Side-chain edits in a nanobody against a Rhodococcus gene cassette protein

The target is an integron gene cassette protein from Rhodococcus, or possibly one domain of it. Its site combines helical surface with a short strand, mixing acidic side chains, hydrophobic patches and accessible backbone.

Target sequence: MSTTATEIATWMTDIITTEHKVTQTDMVDAIEAKFGPEWTYVNDNDHVSIDRAVLREFRKAHRGGVKWDREDRAWYVDDTAAAEGTDSETTGN

Starting nanobody sequence: EVQLVESGGGVVQPGGSLRLSCAASGFTFEDYYMSWVRQAPGKGPEWVSSISASGLITLYADSVKGRFTISRDNSKNTLYLQMNSLRPEDTALYYCARDDHTRGIRSRGLGNYHSSQGTLVTVSS

Folding the sequences together gives this model.
């Protein structure tokens, strides 16, 4: 019935993990298509951005396994993320 | 060697439908985002639609939204474009293209063109 920021954030994480790299622009379009335009907004630079609550939940959901490429403006999977079983601590996240 | 072979084009009347196919070989098809691009006579190439490697993200140019559907079958190394409600302005040579997914779907096909013949779609009364 209701869509939550947590639901969208989990979906984002799943998509990026499956696709390995997704630009911010492509993710915005995908969120609008699947969940509706109420989850995106036009920011002060006239760019469409993802709802801030979704981004907060997204950062929690991927636990540092998803990285940001500043040049391509894209999220990607970091295959070098610290092993969970050997370190137990977050890798500075 | 990367090969992309399009088929399924033809002549249809306005309002008709066609399904285009693109058979891919020479690379690991399921690792790549793919696009459809078209070029009308005397015009530059125009991006039509893109699909992510797994097929979970699809995008369309505004001129074709609601009428065209991109899909892929990774087990058959084949990309598809279902075209419905065709209009005369859809007349063009249609190409598939392998995209550089490191730069996103929207830049697709226009910077990553590989040799192909395309398949001609003519929409006329």
């Amino acid at each position: 019935m209701s869509t939550t920021a947590t639901e969208i954030a989990t979906w984002m994480t799943d998509i990026i993990t499956t696709e390995h790299k997704v630009t911010q622009t492509d993710m915005v379009d995908a969120i609008e298509a699947k969940f509706g335009p109420e989850w995106t907004y036009v920011n002060d630079n006239d760019h469409v951005s993802i709802d801030r609550a979704v981004l907060r939940e997204f950062r929690k959901a991927h636990r540092g396994g998803v990285k940001w490429d500043r040049e391509d403006r894209a999220w990607y999977v970091d295959d070098t993320a610290a092993a969970e079983g050997t370190d137990s601590e977050t890798t500075g996240n | 060697e990367v090969q992309l072979v399009e088929s399924g084009g033809g002549v249809v009347q306005p309002g008709g439908s066609l399904r285009l196919s693109c058979a891919a070989s020479g690379f690991t098809f399921e690792d790549y985002y793919m696009s459809w691009v078209r070029q009308a006579p005397g015009k530059g190439p125009e991006w039509v639609s893109s699909i992510s490697a797994s097929g979970l993200i699809t995008l369309y140019a505004d001129s074709v939204k609601g009428r065209f559907t991109i899909s892929r079958d990774n087990s058959k190394n084949t990309l598809y474009l279902q075209m419905n409600s065709l209009r005369p302005e859809d007349t063009a040579l249609y190409y598939c293209a392998r995209d550089d997914h490191t730069r996103g779907i929207r830049s697709r096909g226009l910077g990553n063109y590989h040799s192909s013949q395309g398949t001609l779609v003519t929409v006329s009364s």

All structures and outcomes here are computed predictions, untested by experiment. Numbering runs sequentially along each chain and follows no antibody scheme.

At the start, the binder's CDR2 gathers hydrogen bonds around target Glu19 and lays Leu56 and Ile57 against target Ile15 and its neighbours. In CDR1, Tyr33 bonds to the backbone of target Lys21, while CDR3 reaches target Lys21, Thr25, Asp26 and Asp29. Each step edits the best binder so far, called the reference.

The first step changes Ala53 to Lys in CDR2, where the alanine backbone hydrogen-bonds to target Glu19. The variant is level with the reference in silico and is not kept. Lysine makes the same backbone bond and adds no side-chain contact, which may explain the indifference, although binder Tyr33 loses its bond.

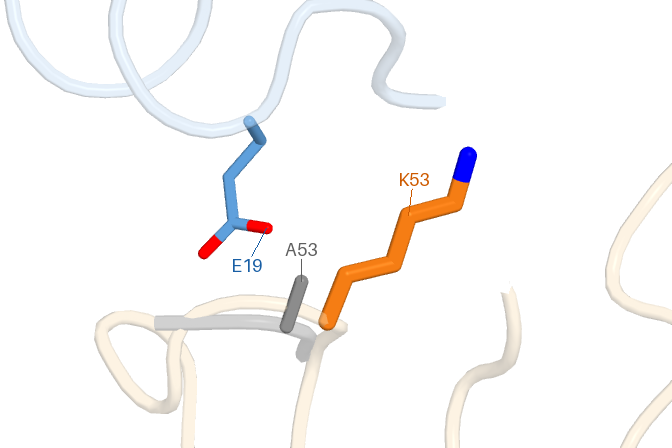
Ala53 to Lys, with the old side chain in gray, the new one in orange and target Glu19 in blue. In every panel, a dashed line is a polar contact in that particular model; the discussion ignores those that don't recur across predictions.

Next comes Ser52 to Tyr, replacing a CDR2 serine that touches and hydrogen-bonds to target Glu19. The predicted effect is positive, and this becomes the reference. The tyrosine lies against target Glu19, Val22 and Asp26, bonding to Asp26 and the Thr23 backbone. The pose shifts: binder Gly55 gains a backbone bond to target Glu19, while binder Tyr33, Ser54 and Ile105 each give up a bond. A ring that covers more surface and anchors its hydroxyl probably outweighs those losses.

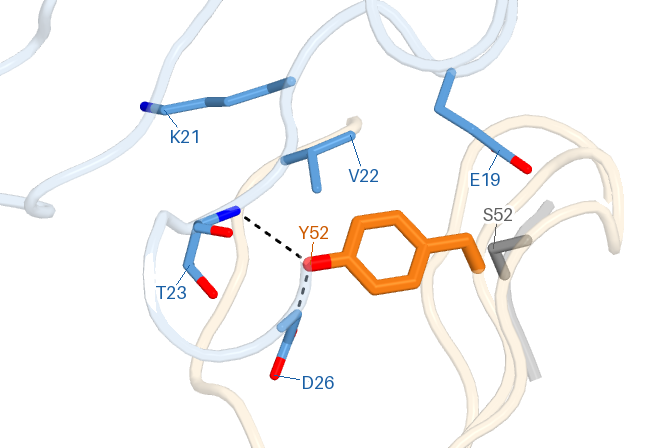
Ser52 to Tyr, with target Glu19, Val22, Thr23 and Asp26.

Ala53 to Pro and Thr102 to Pro are made together. The alanine has its backbone bond to target Glu19, and the threonine, in CDR3, has no persistent contact. The pair outperforms the reference in silico, and both are carried forward. Pro53 only grazes the glutamate and Pro102 finds no stable partner, but binder Ser54 gains a bond to the backbone of target Thr18. Proline may help by stiffening the loops, though neither edit can be credited alone.

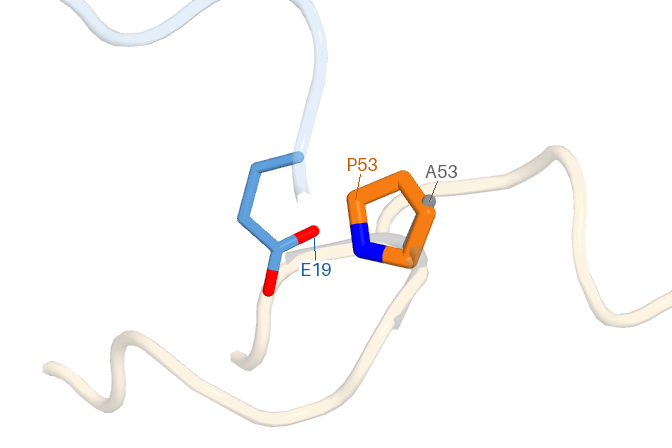
Ala53 to Pro, beside target Glu19.

Pro53 to Arg then replaces the proline that brushes target Glu19. This underperforms in silico, so proline stays. Arginine bonds to target Glu19 through its backbone and also engages target His20, but binder Gly55 and Leu56 lose contacts with the glutamate, and Ser54 switches partners. The loop shape that proline supports seems worth more than a long side chain's extra reach.

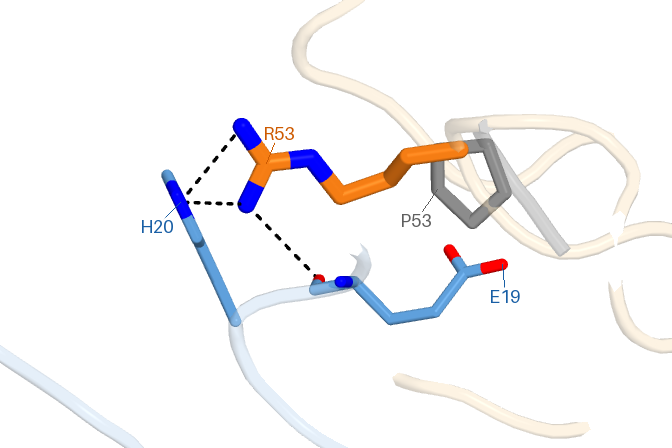
Pro53 to Arg, with target Glu19 and His20.

The next step combines Tyr52 to Ser with Arg103 to His. The tyrosine spans target Glu19, Val22, Thr23 and Asp26, whereas the CDR3 arginine hardly reaches target Lys21. The predicted effect is strongly negative, and neither edit is kept. In a shifted pose, Ser52 touches only target Glu19, and His103 bonds to Asp72 in a target loop. Losing the ring is the likelier cause, but this step cannot separate the two.

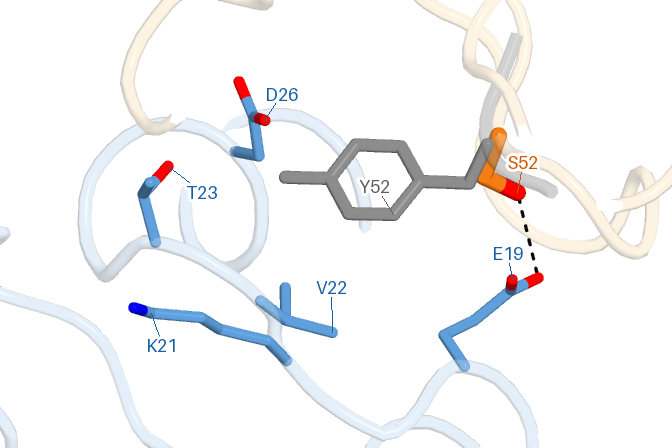
Tyr52 to Ser, with target Glu19, Val22, Thr23 and Asp26.

Leu56 to Ile alters a CDR2 residue that rests on target Ile15, Thr18 and Glu19 and makes a backbone bond to the last. The variant underperforms in silico and is dropped. Isoleucine keeps that bond but no longer packs against the glutamate, and binder Gly55 loses its own bond there. Branching closer to the backbone may fit this part of the loop less well.

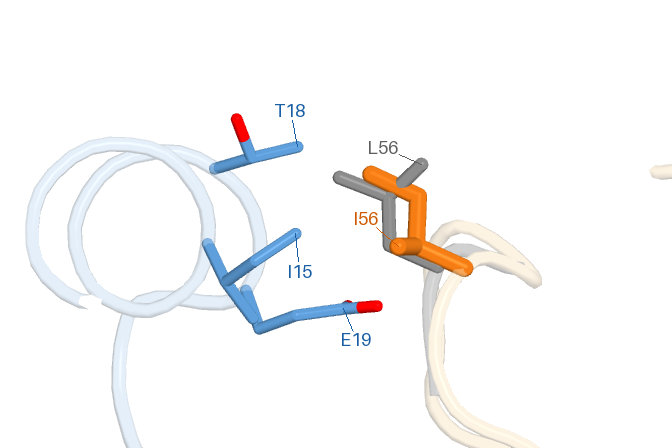
Leu56 to Ile, with target Ile15, Thr18 and Glu19.

In CDR3, His101 to Asn replaces a histidine that began against target Lys21 but has no lasting contact in the current reference. The predicted effect is positive, making this the new reference. Asparagine hydrogen-bonds to target Asp72. Its compact amide is a good donor for a carboxylate, and plausibly gives CDR3 a foothold on that target loop.

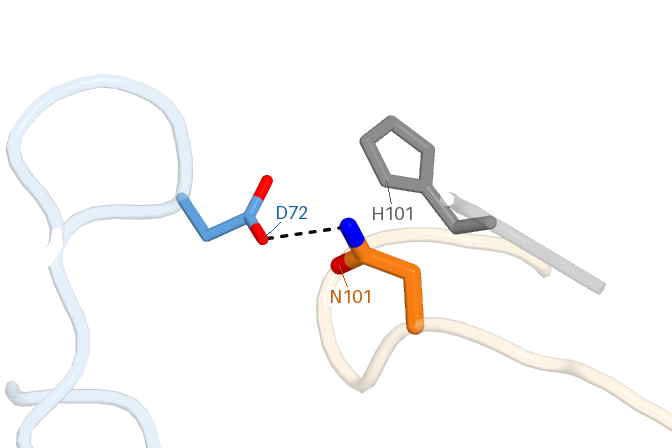
His101 to Asn near target Asp72, with the old binder laid onto the new pose.

Tyr52 to Ser is now paired with Leu110 to Ile. The tyrosine still bonds to target Thr23 and Asp26, while the framework leucine has no regular partner on the target. The pair underperforms by a wide margin in silico and is set aside. Ile110 also stays out of the interface, and Ser52 reaches only target Glu19. Binder Ser54 and Gly55 lose bonds, as does Tyr33, which in this reference again meets the backbone of target Lys21. Suspicion falls mainly on position 52.

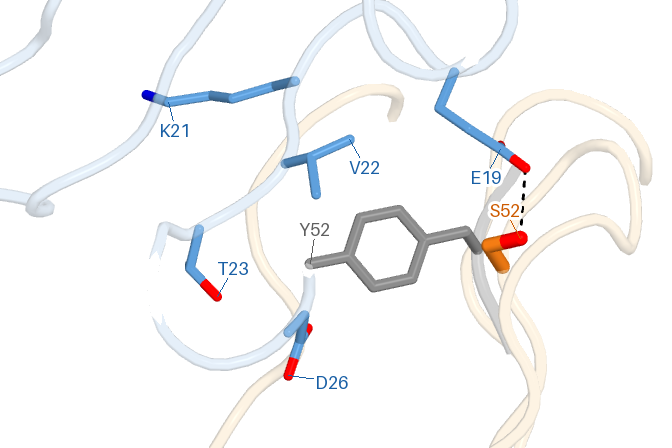
Tyr52 to Ser, shown against target Glu19, Lys21, Val22, Thr23 and Asp26.

Gly55 to Tyr puts a ring on the CDR2 residue whose backbone bonds to target Glu19. The predicted effect is large and negative, so glycine remains. The variant has no reliable placement on the target, leaving no contacts to interpret. The loop may need a backbone conformation that favors glycine, or may lack room for a large side chain.

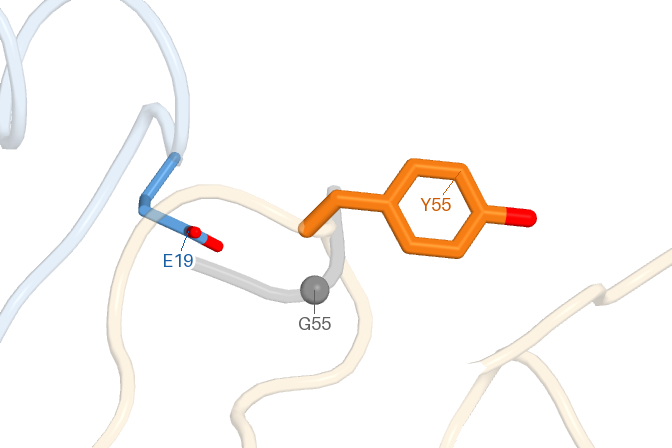
Gly55 to Tyr, beside target Glu19.

Tyr52 to His and Gly55 to Lys together change the ring lying on target Val22 and Asp26 and the glycine bonded to target Glu19. This variant heavily underperforms in silico and is discarded. Its modelled pose is too uncertain to read. Histidine cannot match the reach of the tyrosine hydroxyl, and lysine could strain the loop, so either or both may be responsible.

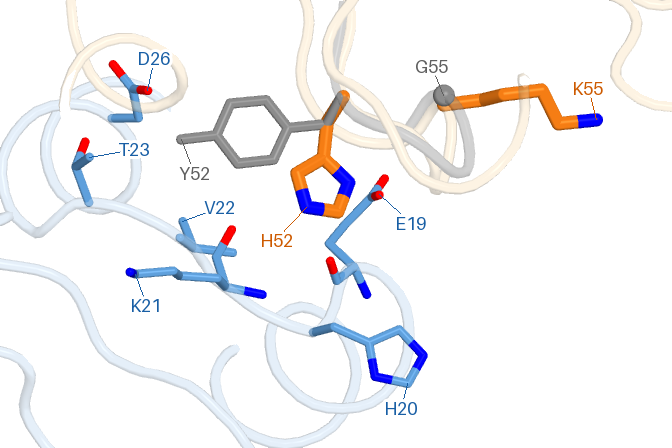
Tyr52 to His and Gly55 to Lys, laid onto the earlier design's pose, with target Glu19 through Thr23 and Asp26.

Tyr52 to Thr offers a short, branched alcohol in place of the phenol that bonds to target Thr23 and Asp26. The predicted effect is strongly negative, and the reference stands. No dependable pose emerges. Presumably a hydroxyl so close to the backbone cannot reach the same partners.

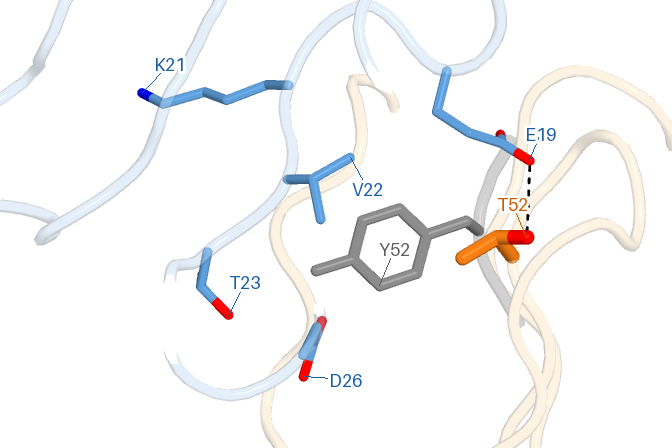
Tyr52 to Thr, with target Glu19, Val22, Thr23 and Asp26.

The following step makes Ser54 to Glu and Leu56 to Tyr. The serine bonds to the backbone of target Thr18 and, through its own backbone, to Glu19; the leucine covers both residues and target Ile15. Together they underperform in silico and are not retained. Tyr56 preserves the leucine's contacts, while Glu54 lies against target Thr18 and Glu19 without the Thr18 bond. That loss, or an acid placed beside an acid, could explain the result, but the bulkier tyrosine may contribute too.

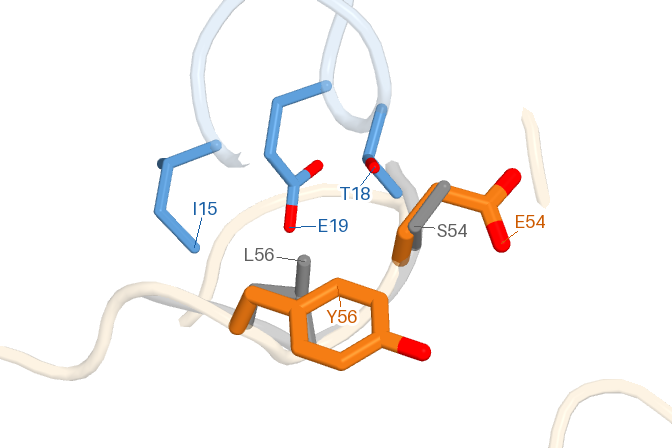
Ser54 to Glu and Leu56 to Tyr, with target Ile15, Thr18 and Glu19.

Pro102 to Gly edits a CDR3 residue that, in the present reference, sits against target Lys21 and Thr23. Here the predicted effect is negative, and proline is retained. Glycine holds no consistent contact. The cost probably reflects both lost packing on the target strand and a more flexible loop.

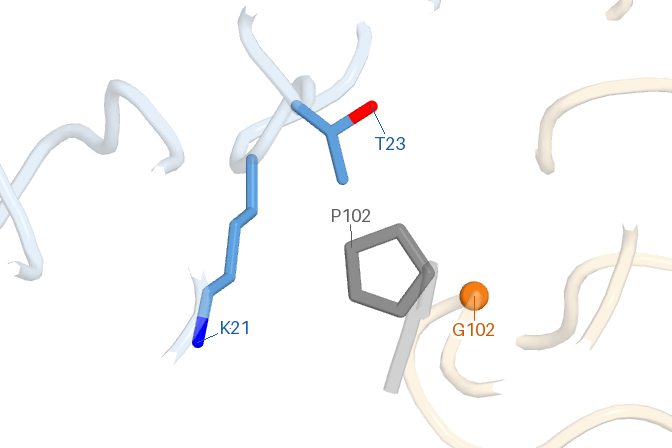
Pro102 to Gly, with target Lys21 and Thr23.

Tyr52 to Ser is then made alone, exchanging the side chain that spans target Glu19, Val22, Thr23 and Asp26. It underperforms severely in silico and is rejected. Serine contacts only the glutamate, and binder Tyr33, Ser54 and Gly55 again lose bonds. This edit is thus sufficient for a large drop without any change at 103 or 110, and the tyrosine appears to position its neighbours as well.

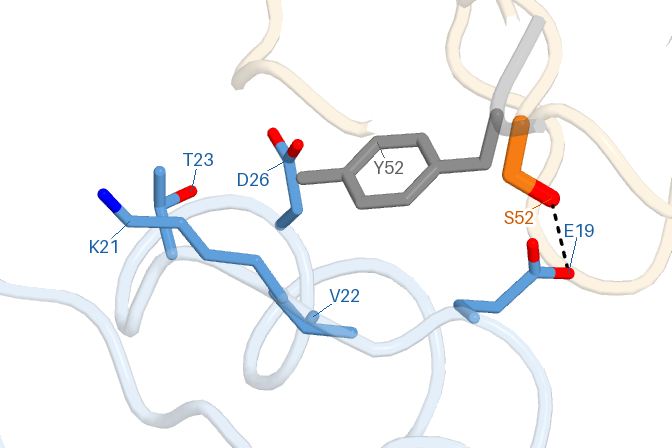
The single edit Tyr52 to Ser, with target Glu19, Val22, Thr23 and Asp26.

Tyr52 to Trp substitutes a larger aromatic for the ring whose hydroxyl serves target Thr23 and Asp26. The predicted effect is sharply negative, leaving the reference unchanged. Tryptophan spreads over target Ile15, Glu19, Val22, Asp26 and Ala30, but makes neither hydrogen bond, and the pose moves. Broader packing apparently cannot replace a ring of matching size with a polar tip.

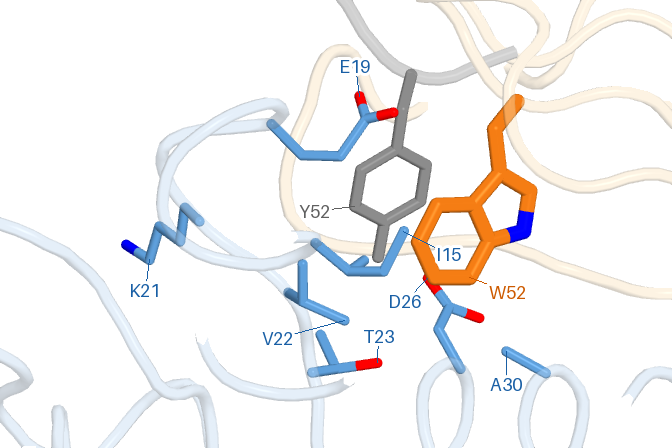
Tyr52 to Trp, with target Ile15, Glu19, Val22, Asp26 and Ala30.

Arg103 to Tyr changes a CDR3 arginine that now bonds to the backbone of target Glu71 and leans on Asp72. The variant underperforms in silico, so arginine stays. Tyrosine still lies against target Asp72 and bonds to that residue's backbone instead. Such similar contacts do not explain the drop, though a positive charge may suit this acidic loop better.

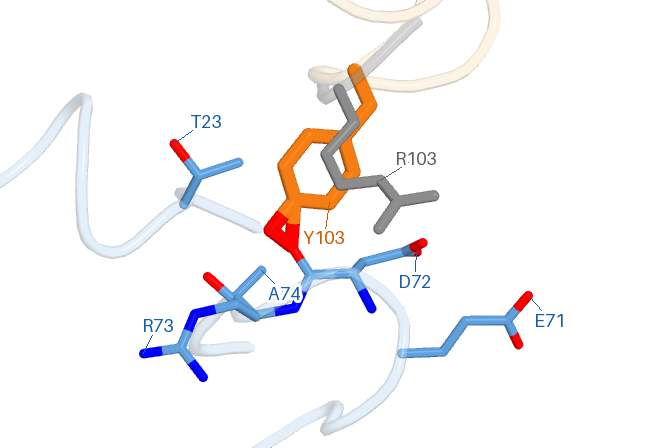
Arg103 to Tyr, with target Thr23 and Glu71 through Ala74.

Leu56 to Pro replaces the leucine that covers target Ile15, Thr18 and Glu19 and bonds to the glutamate through its backbone. A large negative effect is predicted, and the edit is dropped. Proline touches only target Ile15. It has no backbone NH to donate and less reach than leucine, which likely accounts for the missing bond and packing.

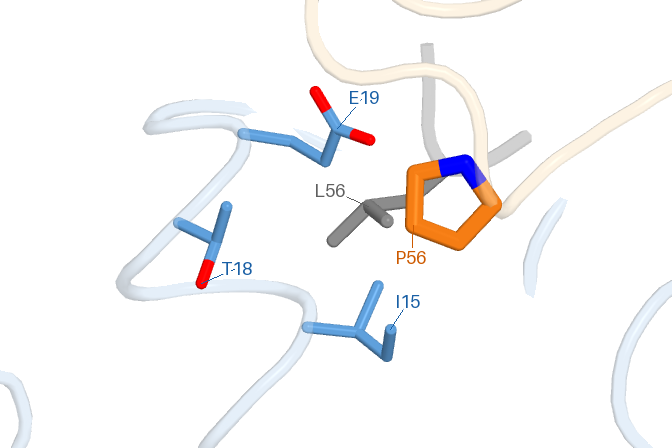
Leu56 to Pro, with target Ile15, Thr18 and Glu19.

Gly55 to Arg introduces a positive side chain where the glycine backbone bonds to target Glu19. It greatly underperforms the reference in silico and is not adopted. No trustworthy pose is obtained. As with tyrosine here, the likely trouble is loop geometry or crowding, which a complementary charge does not appear to offset.

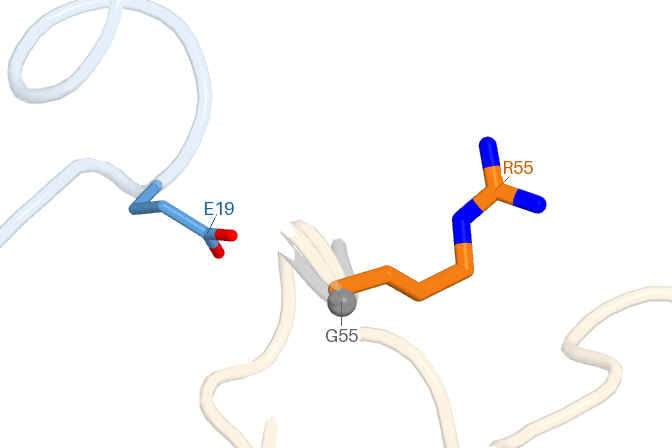
Gly55 to Arg near target Glu19, with the variant laid onto the earlier design's pose.

The best design overall carries Ser52 to Tyr, Ala53 to Pro, His101 to Asn and Thr102 to Pro. It far outperforms the start in silico, and its interface is predicted with moderate confidence.

Final nanobody sequence: EVQLVESGGGVVQPGGSLRLSCAASGFTFEDYYMSWVRQAPGKGPEWVSSIYPSGLITLYADSVKGRFTISRDNSKNTLYLQMNSLRPEDTALYYCARDDNPRGIRSRGLGNYHSSQGTLVTVSS

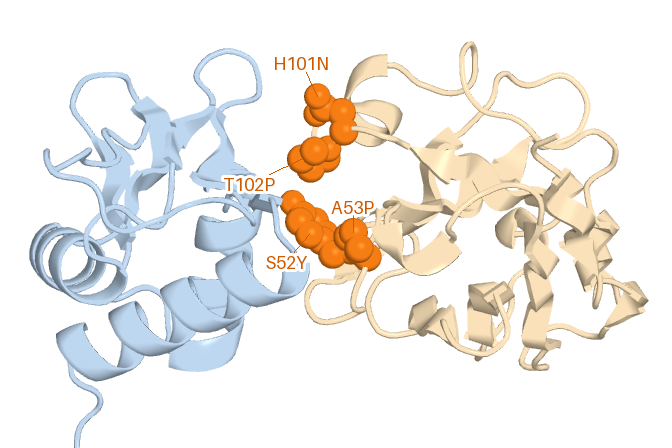
The whole final complex, with the target in pale blue, the binder in pale orange and side chains that differ from the start as orange spheres.

The predictions favor a binder centred on CDR2, with Tyr52 lying across target Glu19, Val22 and Asp26 and bonding to Asp26 and the Thr23 backbone. Beside it, the backbones of binder Ser54, Gly55 and Leu56 hold target Glu19, an arrangement that seems best served by proline at 53, a small polar residue at 54 and glycine at 55. Binder Leu56 and Ile57 supply aliphatic packing around target Ile15, and binder Tyr33 bonds to the target strand.

In CDR3, the predictions favor hydrogen-bond donors and positive charge facing the target's acids: Asn101 at target Asp72, Arg103 at target Glu71 and Asp72, and Arg106, never varied here, in a salt bridge with target Asp26. Binder Pro102 adds packing on target Lys21 and Thr23. The changes most disfavored are a small residue or tryptophan at 52, a bulky side chain at 55 and proline at 56. Added contacts or opposite charge alone bring no predicted gain when they disturb the backbone bonds around target Glu19.